Researcher: The target is an NlpC/P60 domain-containing protein from Alphaproteobacteria, possibly just one domain of it, and the binder is a 71-residue minibinder.

Target sequence: MDRASRIARAAGDLVGTPFRLQGRDPSTGLDCIGLVLASLAAAEIPLTLPADYQPQRRRFTLPHEALAAARLIEVRGPRRAGDVLLLETGPAQVHAAVAVSRHRIVHAHAGLRRVVESPLPDHWRVLACWRPAANPQGDTSWQR

Starting design: SYEDLSYSEKEEYLRKQGIYIIVDQALGAAGFSDDEIEEAFDYLMELLDEGNTKDEIFEKFGEKYNVTLKQ

Where do the two meet?

Modeller: Three binder helices face a site made mostly of loops and rich in arginine. It takes in the target's R76 to R80, R102 and H103, the stretch from L120 to L127, which runs from a loop into a strand, and R131. Every structure and binding outcome here comes from prediction, and none is measured. Each edit is made on the best design so far, the working design, and compared with it.

Researcher: Does Y7D, in the binder's first helix, damage the interface?

Modeller: Yes, predicted binding suffers badly. Y7 rests against the target's R76 and G77 and hydrogen-bonds to the G77 backbone. With aspartate, the binder cannot be placed confidently. An acid might seem a good partner for R76, but this one is probably too short to replace the ring's contacts.

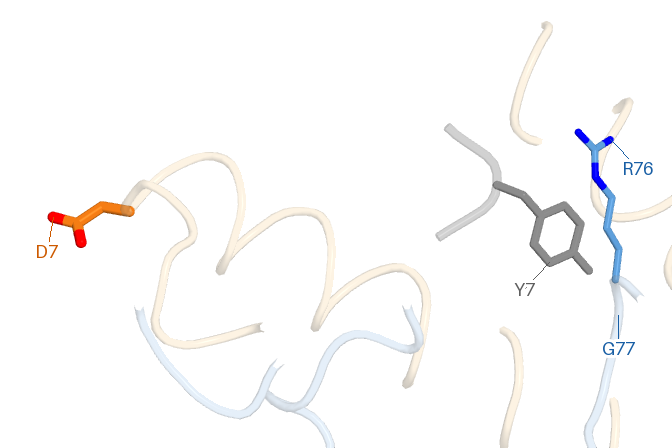
Y7D is overlaid on the earlier pose beside target R76 and G77, with the old side chain gray, the new one orange and target residues blue. These views use one predicted model apiece and draw its polar contacts as dashes; the text goes by what most predictions agree on, which may be fewer bonds.

Researcher: Does R15D, in the same helix, make the binder less effective?

Modeller: Yes, it is predicted to be far less effective. R15 lies near the target's R79, so reversing its charge could relieve repulsion, yet the variant has no reliable pose. That contact doesn't explain the loss, though an aspartate may be unwelcome near the target's D122.

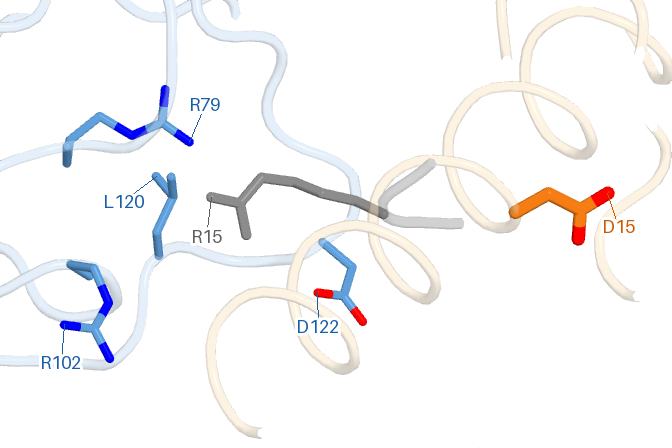
R15D is overlaid on the earlier pose among target R79, R102, L120 and D122.

Researcher: Is D24E, in the second helix, bad news for binding?

Modeller: Yes, binding is expected to suffer. D24 lies against the target's R102 and H103, with a salt bridge to the first and a hydrogen bond to the second. Glutamate keeps the charge, but the placement becomes uncertain, suggesting that one extra carbon spoils the fit.

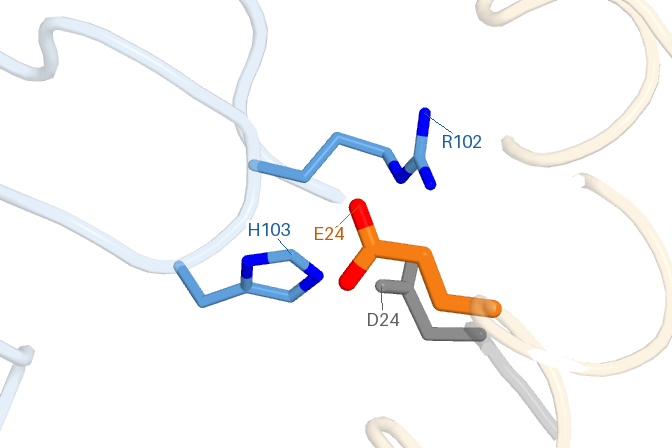
D24E is overlaid on the earlier pose beside target R102 and H103.

Researcher: Does E38W, in the third helix, lose or gain affinity?

Modeller: It loses a great deal of predicted affinity. E38 forms salt bridges with both R80 and R131 of the target. Tryptophan is bulky and neutral, so it can make neither, which may be why no convincing complex emerges.

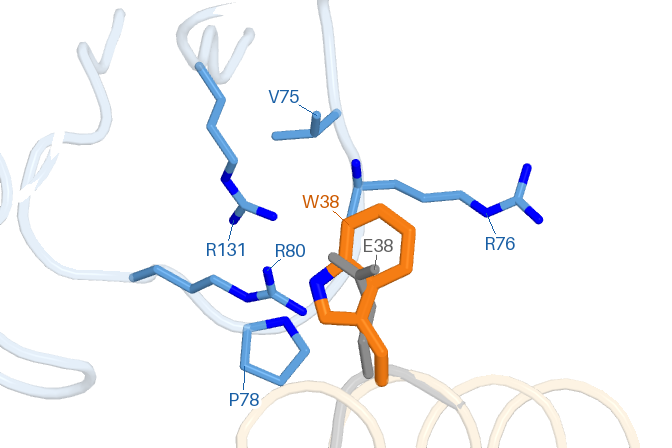
E38W is shown with target V75, R76, P78, R80 and R131.

Researcher: Does E12Q, in the first helix, harm the interface?

Modeller: No, it is predicted to benefit binding. E12 packs against the target's R125 and forms a salt bridge with it. Q12 keeps the packing and exchanges the bridge for a hydrogen bond to the backbone of target D122, while binder S8 stops packing against R125. Shedding a negative charge near D122 may outweigh the lost bridge. E12Q enters the working design.

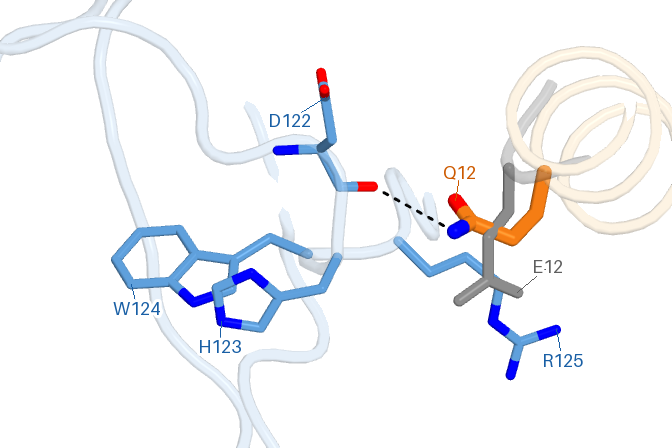
E12Q is shown with target D122, H123, W124 and R125.

Researcher: Does D24Y leave the binder less effective?

Modeller: Yes, far less effective in the prediction. In the working design, D24 still pairs with target R102 and hydrogen-bonds to H103. Tyrosine gives no trustworthy pose, plausibly because a large neutral ring cannot reproduce those short polar links.

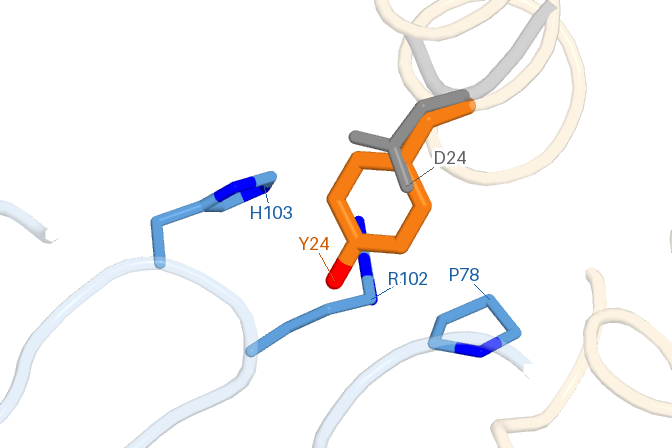
D24Y is laid onto the earlier pose near target P78, R102 and H103.

Researcher: Is E11N bad news for binding?

Modeller: Yes, computed binding falls sharply. E11 reaches from the first helix to form a salt bridge with the target's R79. Asparagine is shorter and uncharged, and the binder's position is left unresolved, which suggests that this bridge is an anchor.

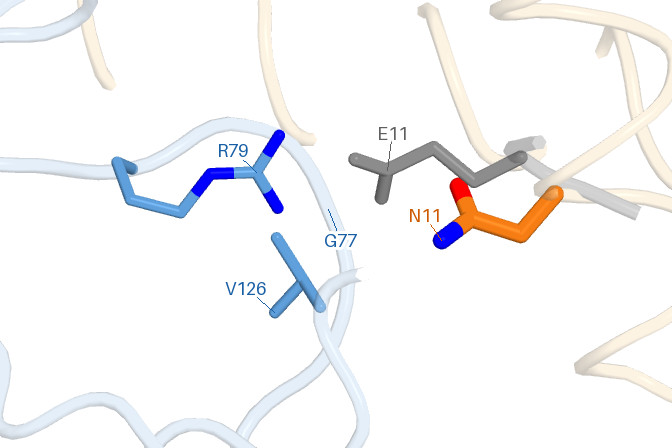
E11N is laid onto the earlier pose near target G77, R79 and V126.

Researcher: Does Q12M lose or gain affinity relative to the working design?

Modeller: Neither, as predicted affinity is about the same. Methionine gives up the hydrogen bond to target D122 but packs against H123 as well as R125, and binder S8 loses its hydrogen bond to the target's V126 backbone. The extra packing may compensate, or being neutral may be what counts here. The working design keeps Q12.

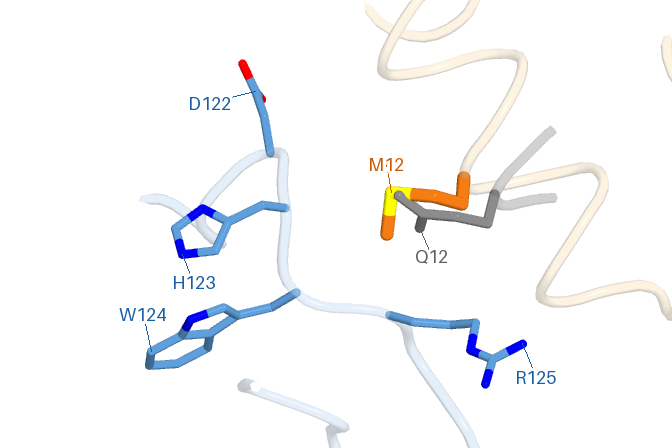
Q12M is shown with target D122, H123, W124 and R125.

Researcher: Does E38M damage the interface?

Modeller: Yes, modelled binding suffers. Methionine is long and flexible like glutamate, but it cannot form E38's salt bridges to target R80 and R131, and this design has no dependable pose. A similar shape without the charge appears insufficient.

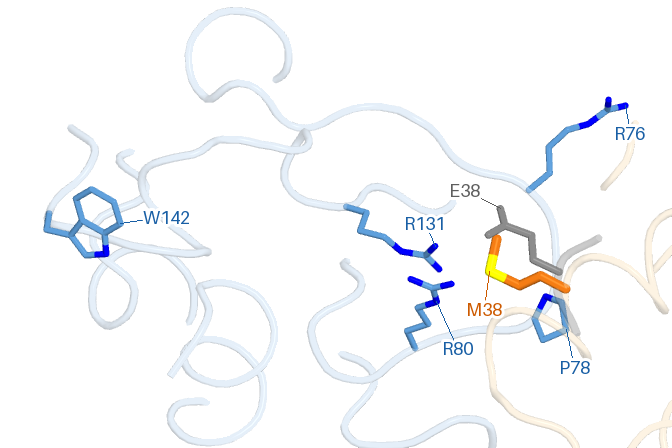
E38M is shown with target R76, P78, R80, R131 and W142.

Researcher: Does F41V make the binder less effective?

Modeller: Yes, it is expected to bind much less well. F41, in the third helix, sits against the target's P78, and aromatic faces generally pair well with proline rings. With valine the docking is uncertain, probably because it is too short to reach P78 despite being hydrophobic.

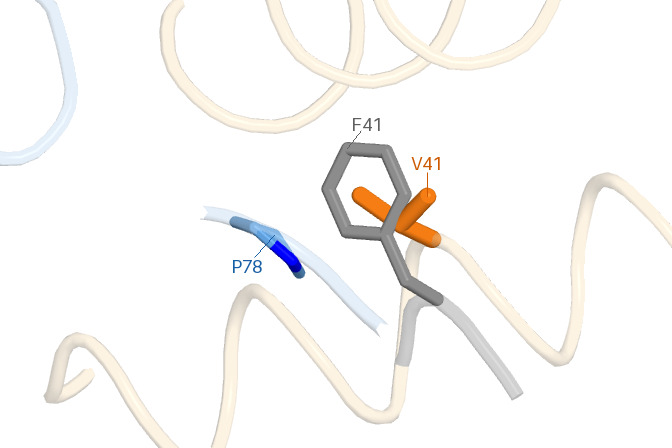
F41V is overlaid on the earlier pose beside target P78.

Researcher: With Q12 now in place, is Y7D bad news?

Modeller: Yes, predicted binding again drops steeply. Y7 has the same packing against target R76 and G77 and the same backbone hydrogen bond, and aspartate again leaves no clear pose. The gain at position 12 does not seem to make the tyrosine dispensable.

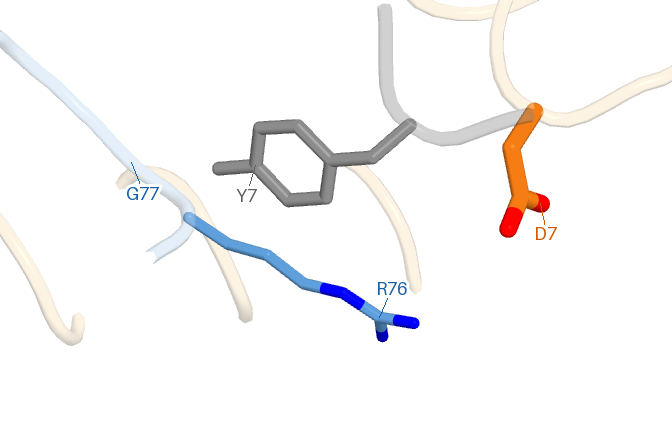
Y7D is laid onto the earlier pose beside target R76 and G77.

Researcher: Does the D24H design gain affinity or lose it?

Modeller: It loses heavily in the prediction. Histidine can form hydrogen bonds, but it is bulkier than aspartate and has no negative charge for the target's R102. No credible arrangement replaces D24's links to R102 and H103, so polarity alone seems inadequate.

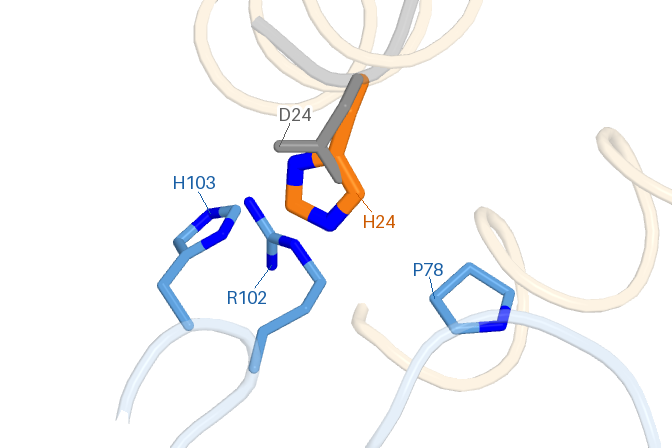
D24H is overlaid on the earlier pose near target P78, R102 and H103.

Researcher: Does E11G hurt the interface?

Modeller: Yes, binding is expected to suffer greatly. Glycine removes the side chain that bridges to target R79, and the complex is no longer well defined. It may also loosen the helix, but the missing acid is what this design shares with E11N.

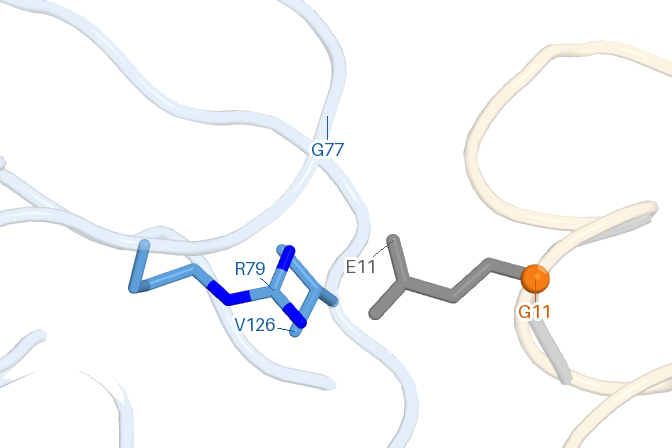
E11G is overlaid on the earlier pose near target G77, R79 and V126.

Researcher: Is the binder less effective with D35L?

Modeller: Yes, far less effective as modelled. D35, in the third helix, forms a salt bridge with the target's R80, which binder E38 also engages. Leucine offers that charged group only hydrocarbon, and the binder finds no secure placement. R80 appears to favor having both acids.

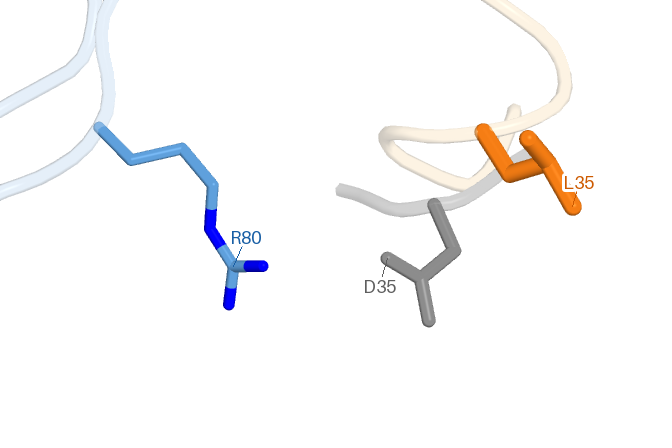
D35L is shown with target R80.

Researcher: Is D24S bad news for binding?

Modeller: Yes, computed binding is much weaker. Serine is small and polar, yet it yields no reliable pose in place of D24's contacts with target R102 and H103, so bulk cannot be the whole problem. Since glutamate costs less than tyrosine, histidine or serine, both charge and length probably matter.

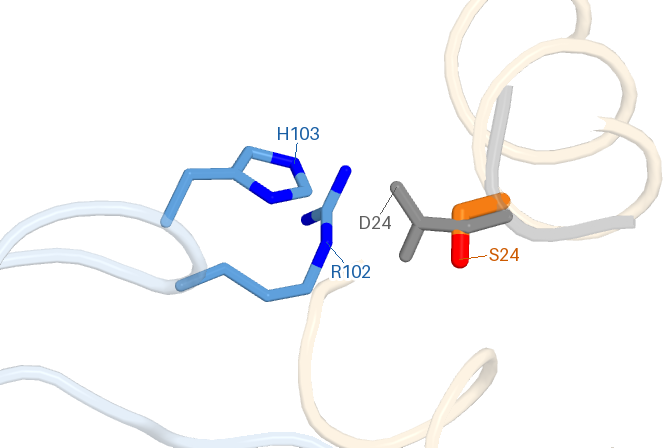
D24S is laid onto the earlier pose beside target R102 and H103.

Researcher: Does Y20W, in the second helix, lose or gain affinity?

Modeller: It gains predicted affinity. Y20 hydrogen-bonds to the target's R79, whereas W20 lies against G77 and P78. The broader ring probably covers that loop well enough to repay the lost bond. Elsewhere, binder S8 now packs against target L127, and binder E11 against target V126. Y20W joins E12Q in the working design.

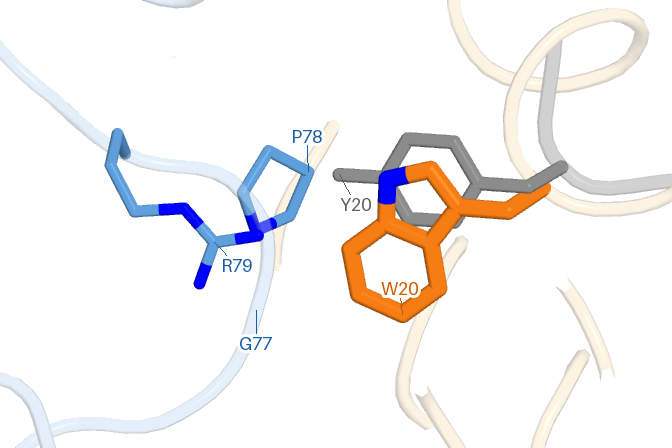
Y20W is shown with target G77, P78 and R79.

Researcher: Does E11I damage the interface of this design?

Modeller: Yes, predicted binding suffers severely. E11 now touches target V126 as well as bridging to R79. Isoleucine could in principle supply packing, but it gives no settled pose. As with asparagine and glycine, the lost charge is the likeliest cause.

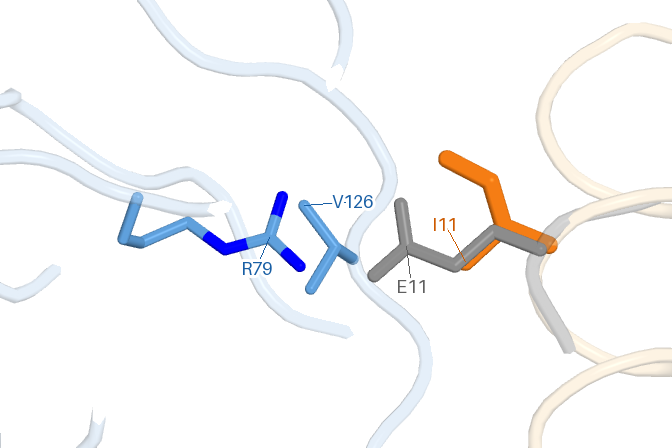
E11I is overlaid on the earlier pose beside target R79 and V126.

Researcher: Does E38R render the binder less effective?

Modeller: Yes, it is predicted to be much less effective. The edit puts a positive charge where glutamate joins target R80 and R131, and the binder cannot be positioned reliably. Repulsion and added bulk may explain why it fares worse than methionine did.

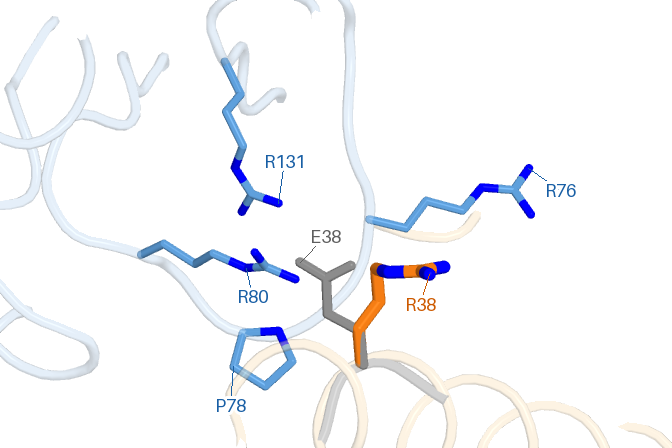
E38R is laid onto the earlier pose among target R76, P78, R80 and R131.

Researcher: Is G28Y, in the second helix, bad news for binding?

Modeller: No, it is good news, as predicted binding rises. G28 only grazes the target's R102, while tyrosine packs against it, a common pairing of aromatic ring and arginine. Binder R15 trades a salt bridge with target D122 for hydrogen bonds to the backbone of P121 and W124. Binder Q12 recovers its bond to the D122 backbone, which is missing just before this edit, and binder D24 loses its bond to target H103. The new packing probably helps, though these shifts may contribute too. G28Y is carried forward.

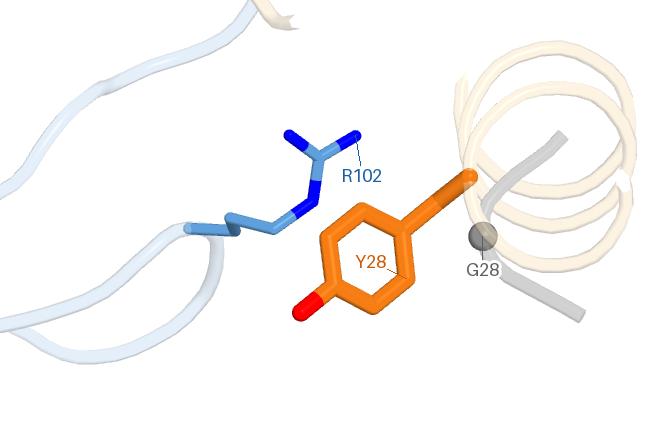
G28Y is shown with target R102.

Researcher: Which design is best overall?

Modeller: The one combining E12Q, Y20W and G28Y. It is predicted to bind far better than the start, and its interface is modelled with confidence.

Final design: SYEDLSYSEKEQYLRKQGIWIIVDQALYAAGFSDDEIEEAFDYLMELLDEGNTKDEIFEKFGEKYNVTLKQ

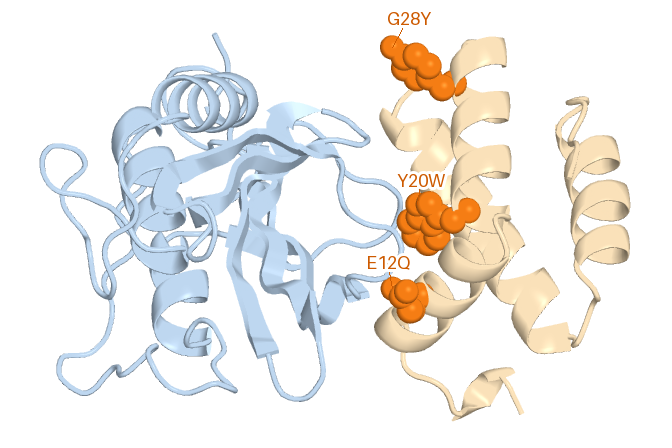
The whole final complex is shown with the target pale blue, the binder pale orange and the side chains from E12Q, Y20W and G28Y as orange spheres.

Researcher: What does this target want from a binder?

Modeller: The predictions favor well-placed acids facing its arginines: binder E11 for target R79, D24 for R102, D35 for R80, and E38 for both R80 and R131. At position 24 they favor aspartate specifically, even over glutamate.

They also favor aromatic rings against the target's loops, with binder Y7 at R76 and G77, W20 over G77 and P78, F41 on P78, and Y28 on R102. Along the target's P121 to R125 stretch, they prefer a neutral side chain at binder position 12, either glutamine or methionine. Arginine, which bonds to that backbone in the final design, is favored at 15, though aspartate is the only comparison.

The changes to avoid are neutralizing or reversing the anchoring acids, swapping the rings at 7 and 41 for small side chains, and assuming that an arginine-rich site welcomes negative charge everywhere. At binder positions 7, 12 and 15, predicted binding is better without the acid.